Reading the interface of a minibinder against a DNA methyltransferase

The starting design is a helical minibinder of 70 residues that rests its first and third helices, plus a loop, on the target, a methylated-DNA-(protein)-cysteine S-methyltransferase DNA binding protein from Hyphomicrobium. All structures and binding effects here are computed, not measured in a laboratory.

Target sequence: MVLPVKAELLKLLRKIPLGRVASSDRLASELGVPAPLVVMLMGQLSEDERDLVPWHRVVAKGGAIGRGPHRDQQFARLVREGVMVSPAGIVQDLERHMISGFDDKSLLAKAPEEPSKMGGRSRGMKDRP

Starting binder: SIEKELLDIIEILYDNADNIKNPKIKEELEKPLKEKGYKTKKRKNFKDELTSDDIEAIASWALKTYKELQ

Here is the predicted structure of the unmutated complex.
Amino acid sequence: MVLPVKAELLKLLRKIPLGRVASSDRLASELGVPAPLVVMLMGQLSEDERDLVPWHRVVAKGGAIGRGPHRDQQFARLVREGVMVSPAGIVQDLERHMISGFDDKSLLAKAPEEPSKMGGRSRGMKDRP
Amino acid sequence: SIEKELLDIIEILYDNADNIKNPKIKEELEKPLKEKGYKTKKRKNFKDELTSDDIEAIASWALKTYKELQ
């Protein structure tokens, strides 16, 4: 178990890069604690703590965002960062956005840009207004 | 401190104990609070983001961890 748990949780949260998300399960595994404890501690964050850490980047294992009073703010912040969320509150393209771990390799890895090769010349000037 | 953090967690769980199916867990949560002079008081139930099973999982972990520190 990593103690103190809340201070270590806040440190982990600050490591989640912009445009990426981490699951509460992954956070719990990193801390050596039950996943429900991470959910409880996230719900206990003060307004000052919420201003200092990217709490909005924490989702459930399947990509669901929170259902509590901060849901709309979480939704807006994720969309602003380029993380698409369905109306039902599920992060889209989850594998691209979910961090695989908190080691330097996993945190510094950027999602590869997928060069789309759908006929490069058909993207011609004709379709520009 | 580590002990204070565990007692604070145990207090939060005790405040939600009315949603716990196993009454022995409520008793186990209360013991360290009384020993350390925490006031045991009735409070509103916590918001429903956690199920009874979730609360019991946290309680089992907290009580075990508290014992190991004693």

In binder helix 1, Ile2 and Glu5 meet the target's N-terminal stretch, while Ile9 touches target Leu37 and Met40. The binder's Leu50, in the loop, lies on target Pro36, Val39 and Met40. Its helix 3 sets Asp54 and Ile58 against target Pro36, and Trp61 and Thr65 against target Met1, with Trp61 also covering Val33, Pro34 and Leu37. Each binder mutant is made from, and compared with, the best design so far, the incumbent.

We begin with glutamate 49 to lysine, where the loop glutamate hydrogen-bonds to the backbone of target Gly68. This binder is predicted to stick about as well as the incumbent, which stays. Lysine only grazes Gly68, suggesting that the hydrogen bond contributes little.

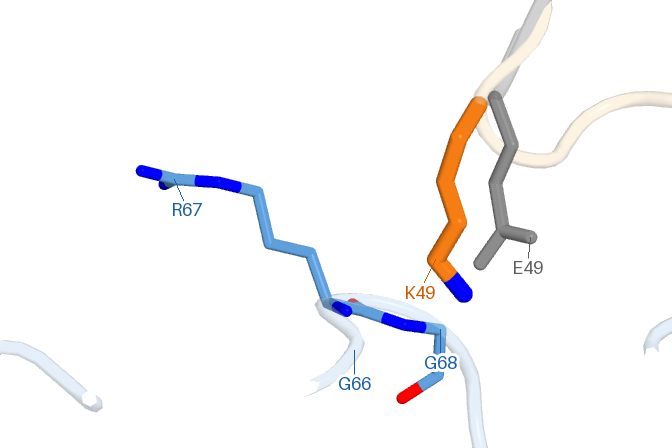
Glutamate 49 to lysine near target Arg67 and Gly68, with the old side chain gray, the new orange and the target blue. In every panel, a dashed line is a polar contact in that particular model; the text counts only contacts that most of the models share.

Next come glutamate 5 to tyrosine, phenylalanine 46 to histidine and isoleucine 58 to leucine. Glu5 touches target Pro4 and Val5 and hydrogen-bonds to the backbone of Val5 and Lys6. Loop residue Phe46 has no steady partner, and Ile58 covers target Pro36, Leu37 and Met40. The predicted call is greatly reduced binding. No reliable pose emerges, and we cannot apportion blame.

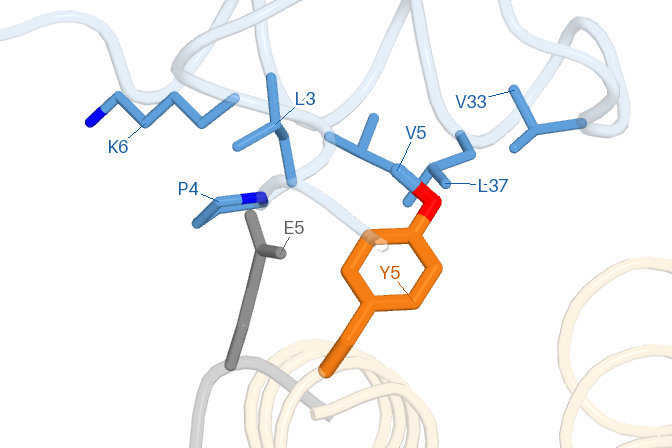
Glutamate 5 to tyrosine near target Pro4, Val5 and Lys6.

Arginine 43 to glycine changes a loop residue with no lasting target contact. Binding-wise, the mutant is predicted to be improved, and it becomes the incumbent. Glycine makes no steady contact either, while binder Ile2 gains target Val2, and Trp61 and Thr65 lose target Met1. Glycine may let the loop bend more comfortably, but the contacts do not explain the gain.

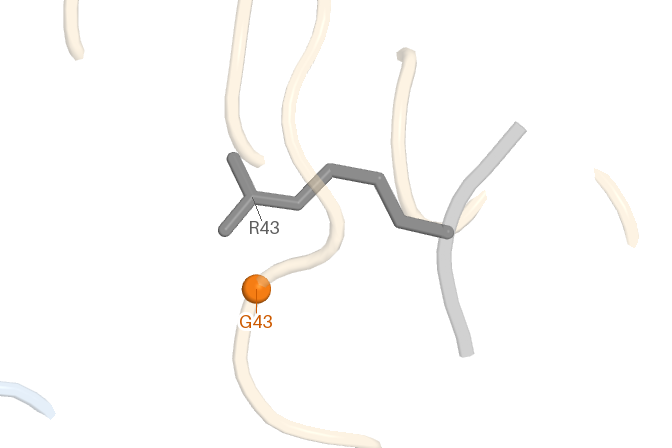
Arginine 43 to glycine, with the old binder laid onto the new pose and no target residue close enough to draw.

Now combine glutamate 5 to tyrosine, leucine 50 to valine and tryptophan 61 to asparagine. Glu5 holds the target backbone, Leu50 covers target Pro36, Val39 and Met40, and Trp61 meets target Val5, Val33, Pro34 and Leu37. Judged against the incumbent, the set confers greatly diminished predicted binding. The pose is uncertain, plausibly in part because two hydrophobic side chains shrink.

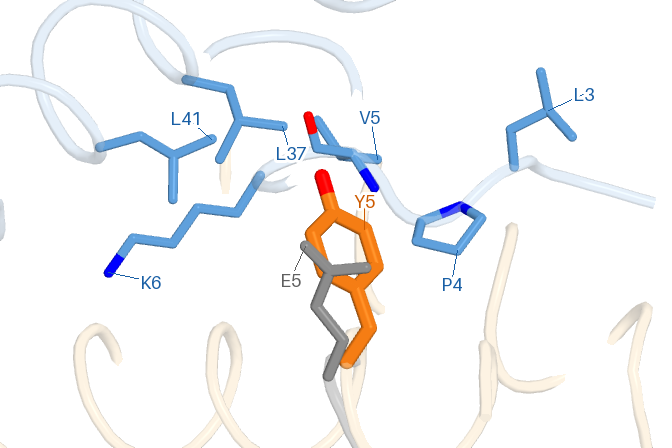
Glutamate 5 to tyrosine, laid onto the earlier pose, near target Pro4, Val5 and Lys6.

Another mutant carries lysine 44 to histidine, aspartate 54 to valine and tryptophan 61 to leucine. Loop residue Lys44 brushes target Gln44, Asp54 touches target Pro36, and Trp61 covers its nonpolar patch. This binder is expected to stick far worse than the incumbent. It cannot be placed reliably, and leucine may be too small to replace the ring.

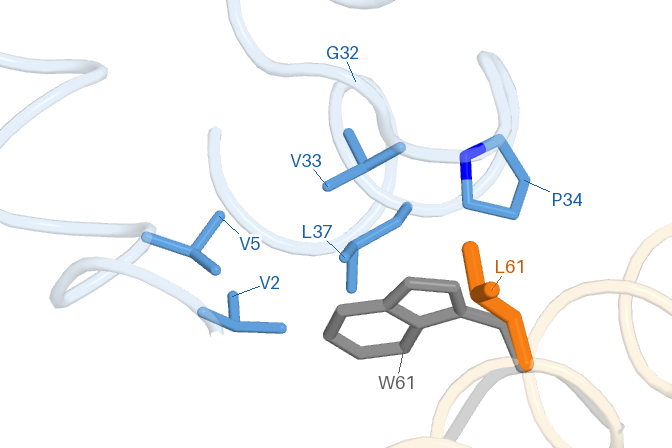
Tryptophan 61 to leucine, laid onto the earlier pose, near target Val33, Pro34 and Leu37.

Take glutamate 5 to tyrosine alone, replacing the partner of the target's Val5 and Lys6 backbone. The prediction is a large reduction in binding. Tyrosine lies against target Pro4, Val5 and Lys6 but keeps only the Lys6 hydrogen bond. Backbone amides at the start of a helix welcome a carboxylate, and extra packing probably cannot replace that pairing.

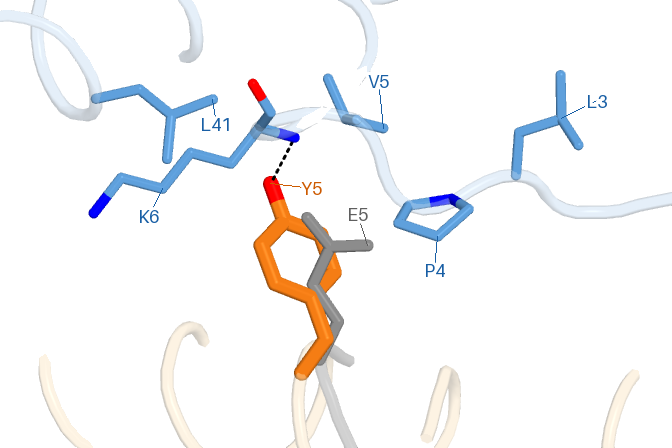
Glutamate 5 to tyrosine beside target Pro4, Val5, Lys6 and Leu41.

Consider isoleucine 2 to arginine, lysine 44 to proline and phenylalanine 46 to asparagine. Ile2 touches target Val2, Leu3 and Pro4, Lys44 skims target Gln44, and Phe46 now rests on target Met40. In modelled binding, this mutant is impaired. Arg2 keeps only Leu3 and both loop positions disengage, so lost nonpolar packing is a likely cause.

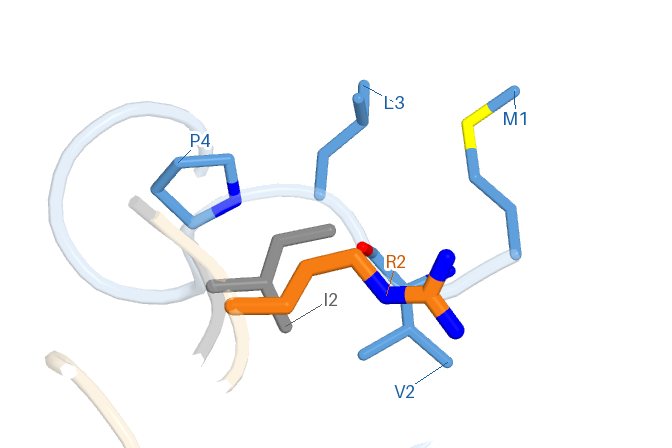
Isoleucine 2 to arginine near target Val2, Leu3 and Pro4.

Glutamate 49 to alanine shortens a side chain that now only brushes target Val39 and Arg67. Against the incumbent, it confers essentially no change in predicted binding and is not kept. Alanine still grazes Val39. As with lysine, charge here seems to matter little.

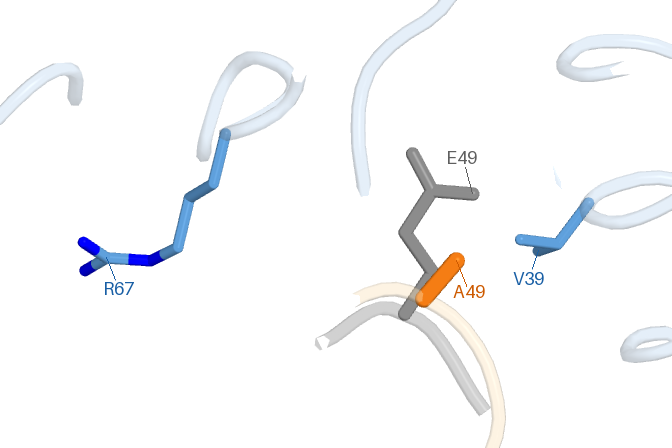
Glutamate 49 to alanine near target Val39 and Arg67.

The next changes are aspartate 15 to asparagine in helix 1, asparagine 45 to isoleucine in the loop and alanine 57 to glutamate in helix 3. Asp15 and Asn45 lack steady contacts, and Ala57 just reaches target Pro34. The binder bearing them is predicted to stick better than the incumbent, and replaces it. Asn15 remains unengaged, Ile45 meets target Met40, and Glu57 lies along target Pro34 and Pro36. Binder Lys44 also gains a backbone hydrogen bond to target Gln44, Phe46 reaches target Pro69, and Trp61 regains target Met1. The broader interface probably helps, though no single change can claim the credit.

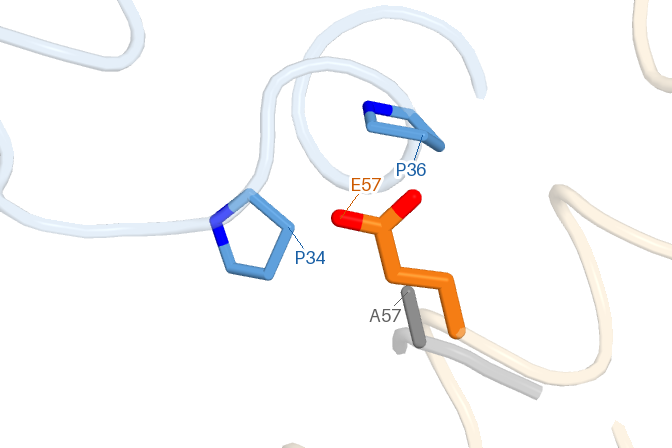
Alanine 57 to glutamate near target Pro34 and Pro36.

Isoleucine 2 to arginine returns, with asparagine 19 to tyrosine in helix 1 and lysine 26 to arginine in helix 2. Only Ile2 has a steady partner, target Leu3. The computed call is sharply reduced binding. Arg2 moves to target Val2, the other two stay unengaged, and binder Trp61 and Thr65 lose target Met1. Packing around the target's N-terminus may be disturbed.

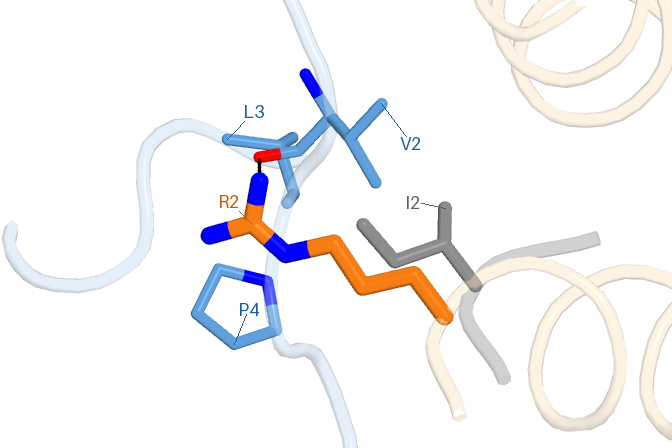
Isoleucine 2 to arginine beside target Val2, Leu3 and Pro4.

Tryptophan 61 to leucine now comes alone, replacing the ring over target Met1, Val33, Pro34 and Leu37. As for predicted binding, the mutant is severely impaired. No dependable pose remains. Hydrophobicity by itself seems insufficient, and the patch probably needs tryptophan's broad face.

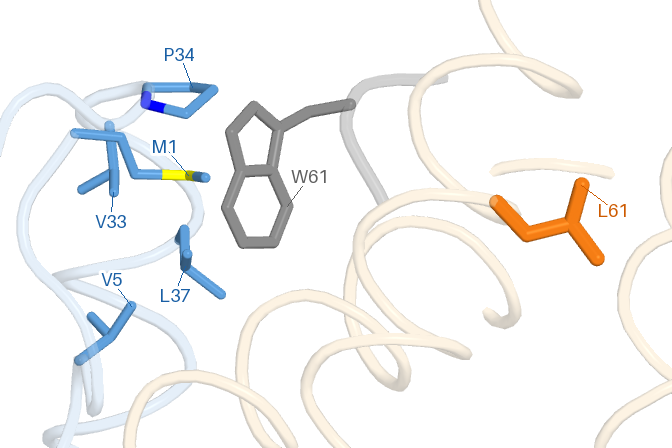
Tryptophan 61 to leucine, laid onto the earlier pose, near target Met1, Val33, Pro34 and Leu37.

Isoleucine 58 to proline alters the helix 3 contact with target Pro36, Leu37 and Met40. Relative to the incumbent, it confers much weaker computed binding. Proline keeps the first two but loses Met40, and binder Glu57 leaves Pro36. Lacking an amide hydrogen, proline probably also distorts the helix.

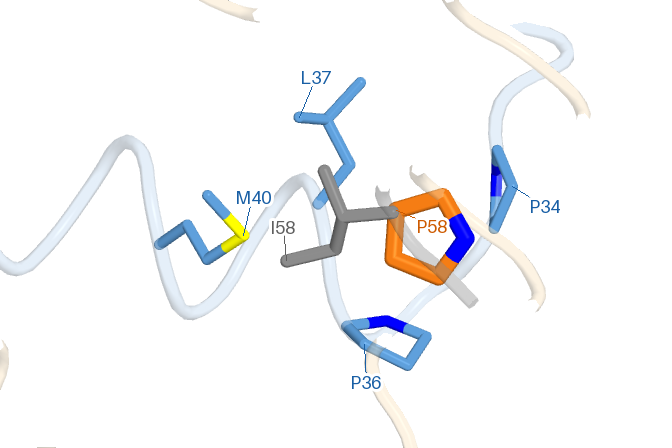
Isoleucine 58 to proline near target Pro36, Leu37 and Met40.

Aspartate 8 to glutamate and asparagine 16 to isoleucine, at helix 1 sites without steady contacts, accompany lysine 44 to proline, where the backbone bonds to target Gln44. This binder is predicted to stick worse than the incumbent. The helix sites gain nothing, the hydrogen bond disappears, and binder Ile45 leaves target Met40. Proline may reshape the loop, although its effect is not isolated.

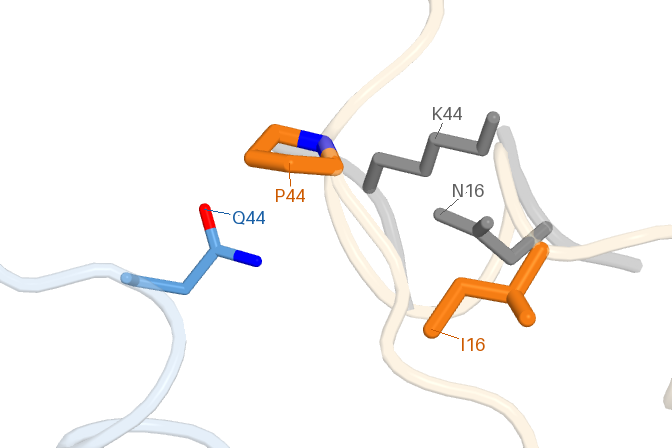
Lysine 44 to proline and asparagine 16 to isoleucine, with target Gln44.

Now take isoleucine 2 to phenylalanine, glutamate 5 to arginine and glutamate 57 to leucine. Their target partners are, respectively, Leu3, Pro4 through Lys6, and Pro34 with Pro36. The predicted verdict is a steep drop in binding. The pose shifts, and none of the new residues holds a contact. Reversing the charge that faces the target's backbone amides may contribute.

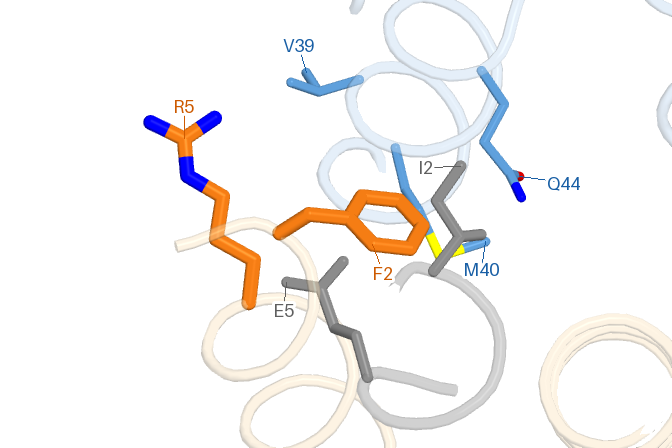
Glutamate 5 to arginine and isoleucine 2 to phenylalanine, with the old binder laid onto the new pose and target Val39, Met40 and Gln44 drawn.

Glutamate 5 to alanine comes with aspartate 8 to glutamate and lysine 26 to arginine. Only Glu5 engages the target, at Pro4 through Lys6. Binding-wise, the mutant is modelled as impaired. Alanine keeps Pro4 but neither hydrogen bond, and binder Trp61 and Thr65 lose target Met1. The missing carboxylate is again a plausible cause.

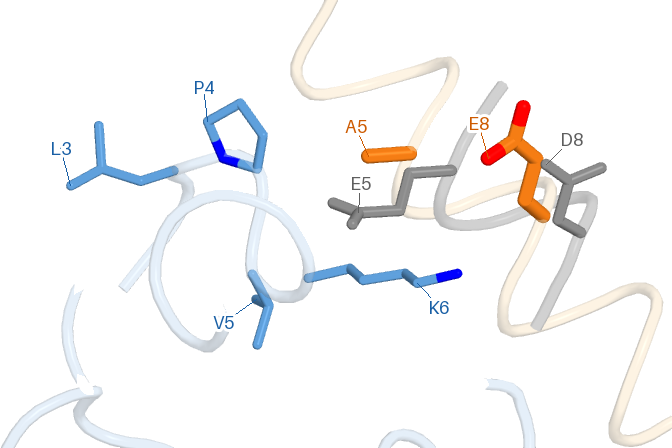
Glutamate 5 to alanine and aspartate 8 to glutamate, with target Pro4, Val5 and Lys6.

Isoleucine 45 to leucine swaps isomers at a loop contact with target Met40. Judged against the incumbent, it confers diminished predicted binding. Leucine still touches Met40, while binder Ile2 gains target Val2 and Pro4, and Trp61 loses target Met1. Branching may matter, but these contacts offer no clear explanation.

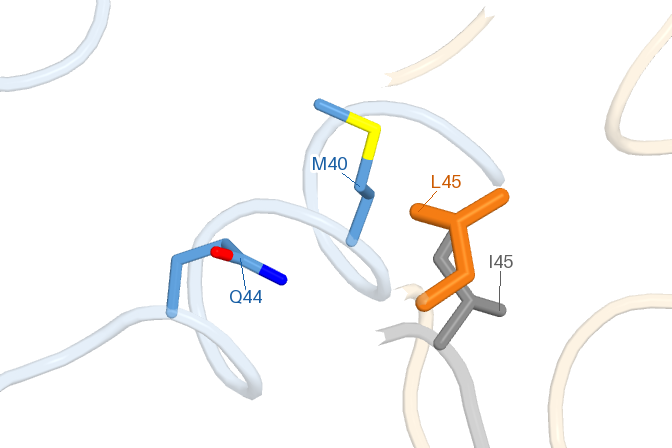
Isoleucine 45 to leucine near target Met40 and Gln44.

Consider glutamate 5 to phenylalanine, isoleucine 9 to methionine and tryptophan 61 to phenylalanine. Glu5 bonds to the target backbone, Ile9 touches target Leu37 and Met40, and Trp61 spans its patch. This binder is expected to stick far worse than the incumbent. Met9 keeps both partners, but Phe5 moves to target Leu41 without hydrogen bonds, and Phe61 misses target Met1. Both losses probably count.

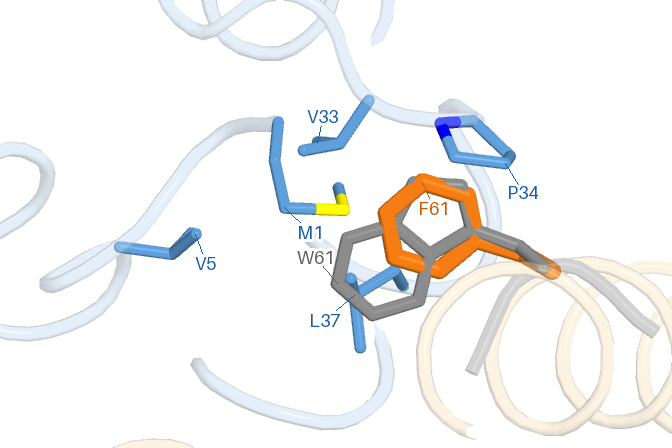
Tryptophan 61 to phenylalanine near target Met1, Val33, Pro34 and Leu37.

Glutamate 5 to tyrosine joins lysine 44 to threonine and tryptophan 61 to valine. The old residues engage the target's Val5 and Lys6 backbone, Gln44, and the patch around Pro34, respectively. The predicted call is greatly reduced binding. No trustworthy pose emerges, which fits the single changes at positions 5 and 61 but says little about threonine.

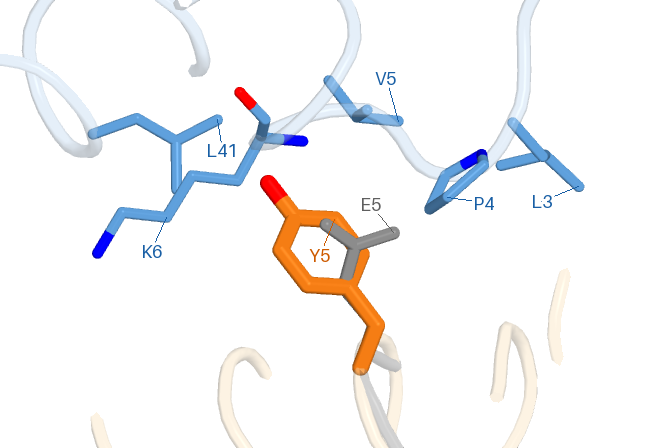
Glutamate 5 to tyrosine, laid onto the earlier pose, beside target Pro4, Val5 and Lys6.

The best design carries arginine 43 to glycine, aspartate 15 to asparagine, asparagine 45 to isoleucine and alanine 57 to glutamate. It is predicted to bind better than the start, with a confidently modelled interface.

Final binder: SIEKELLDIIEILYNNADNIKNPKIKEELEKPLKEKGYKTKKGKIFKDELTSDDIEEIASWALKTYKELQ

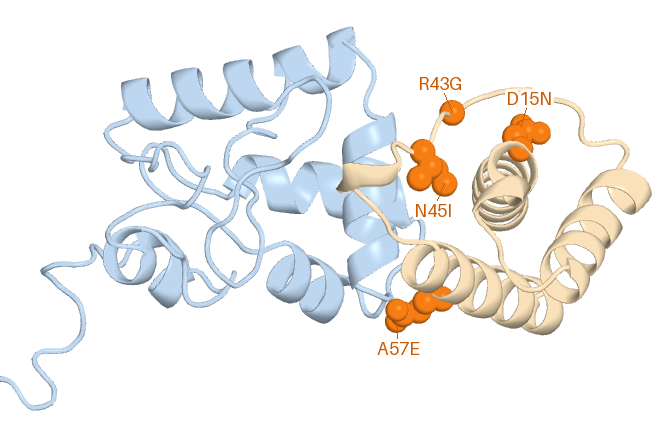
The whole final complex, with the target pale blue, the binder pale orange and side chains that differ from the start as orange spheres.

The predictions favor two binder anchors: a glutamate at position 5 to pair with the backbone of target Val5 and Lys6, and a tryptophan at 61 to cover target Met1, Val33, Pro34 and Leu37. They also favor aliphatic side chains at binder positions 9, 45, 50 and 58 over the target surface from Pro36 to Met40, with isoleucine preferred to leucine at 45, and a glycine at 43. Support for binder Ile2, Ile9, Leu50 and Glu57 rests only on contacts and combined changes, while position 49 tolerates different charges. The predictions argue against removing the carboxylate at 5, shrinking the ring at 61 or putting proline at 58, and more tentatively against proline at 44 or arginine at 2.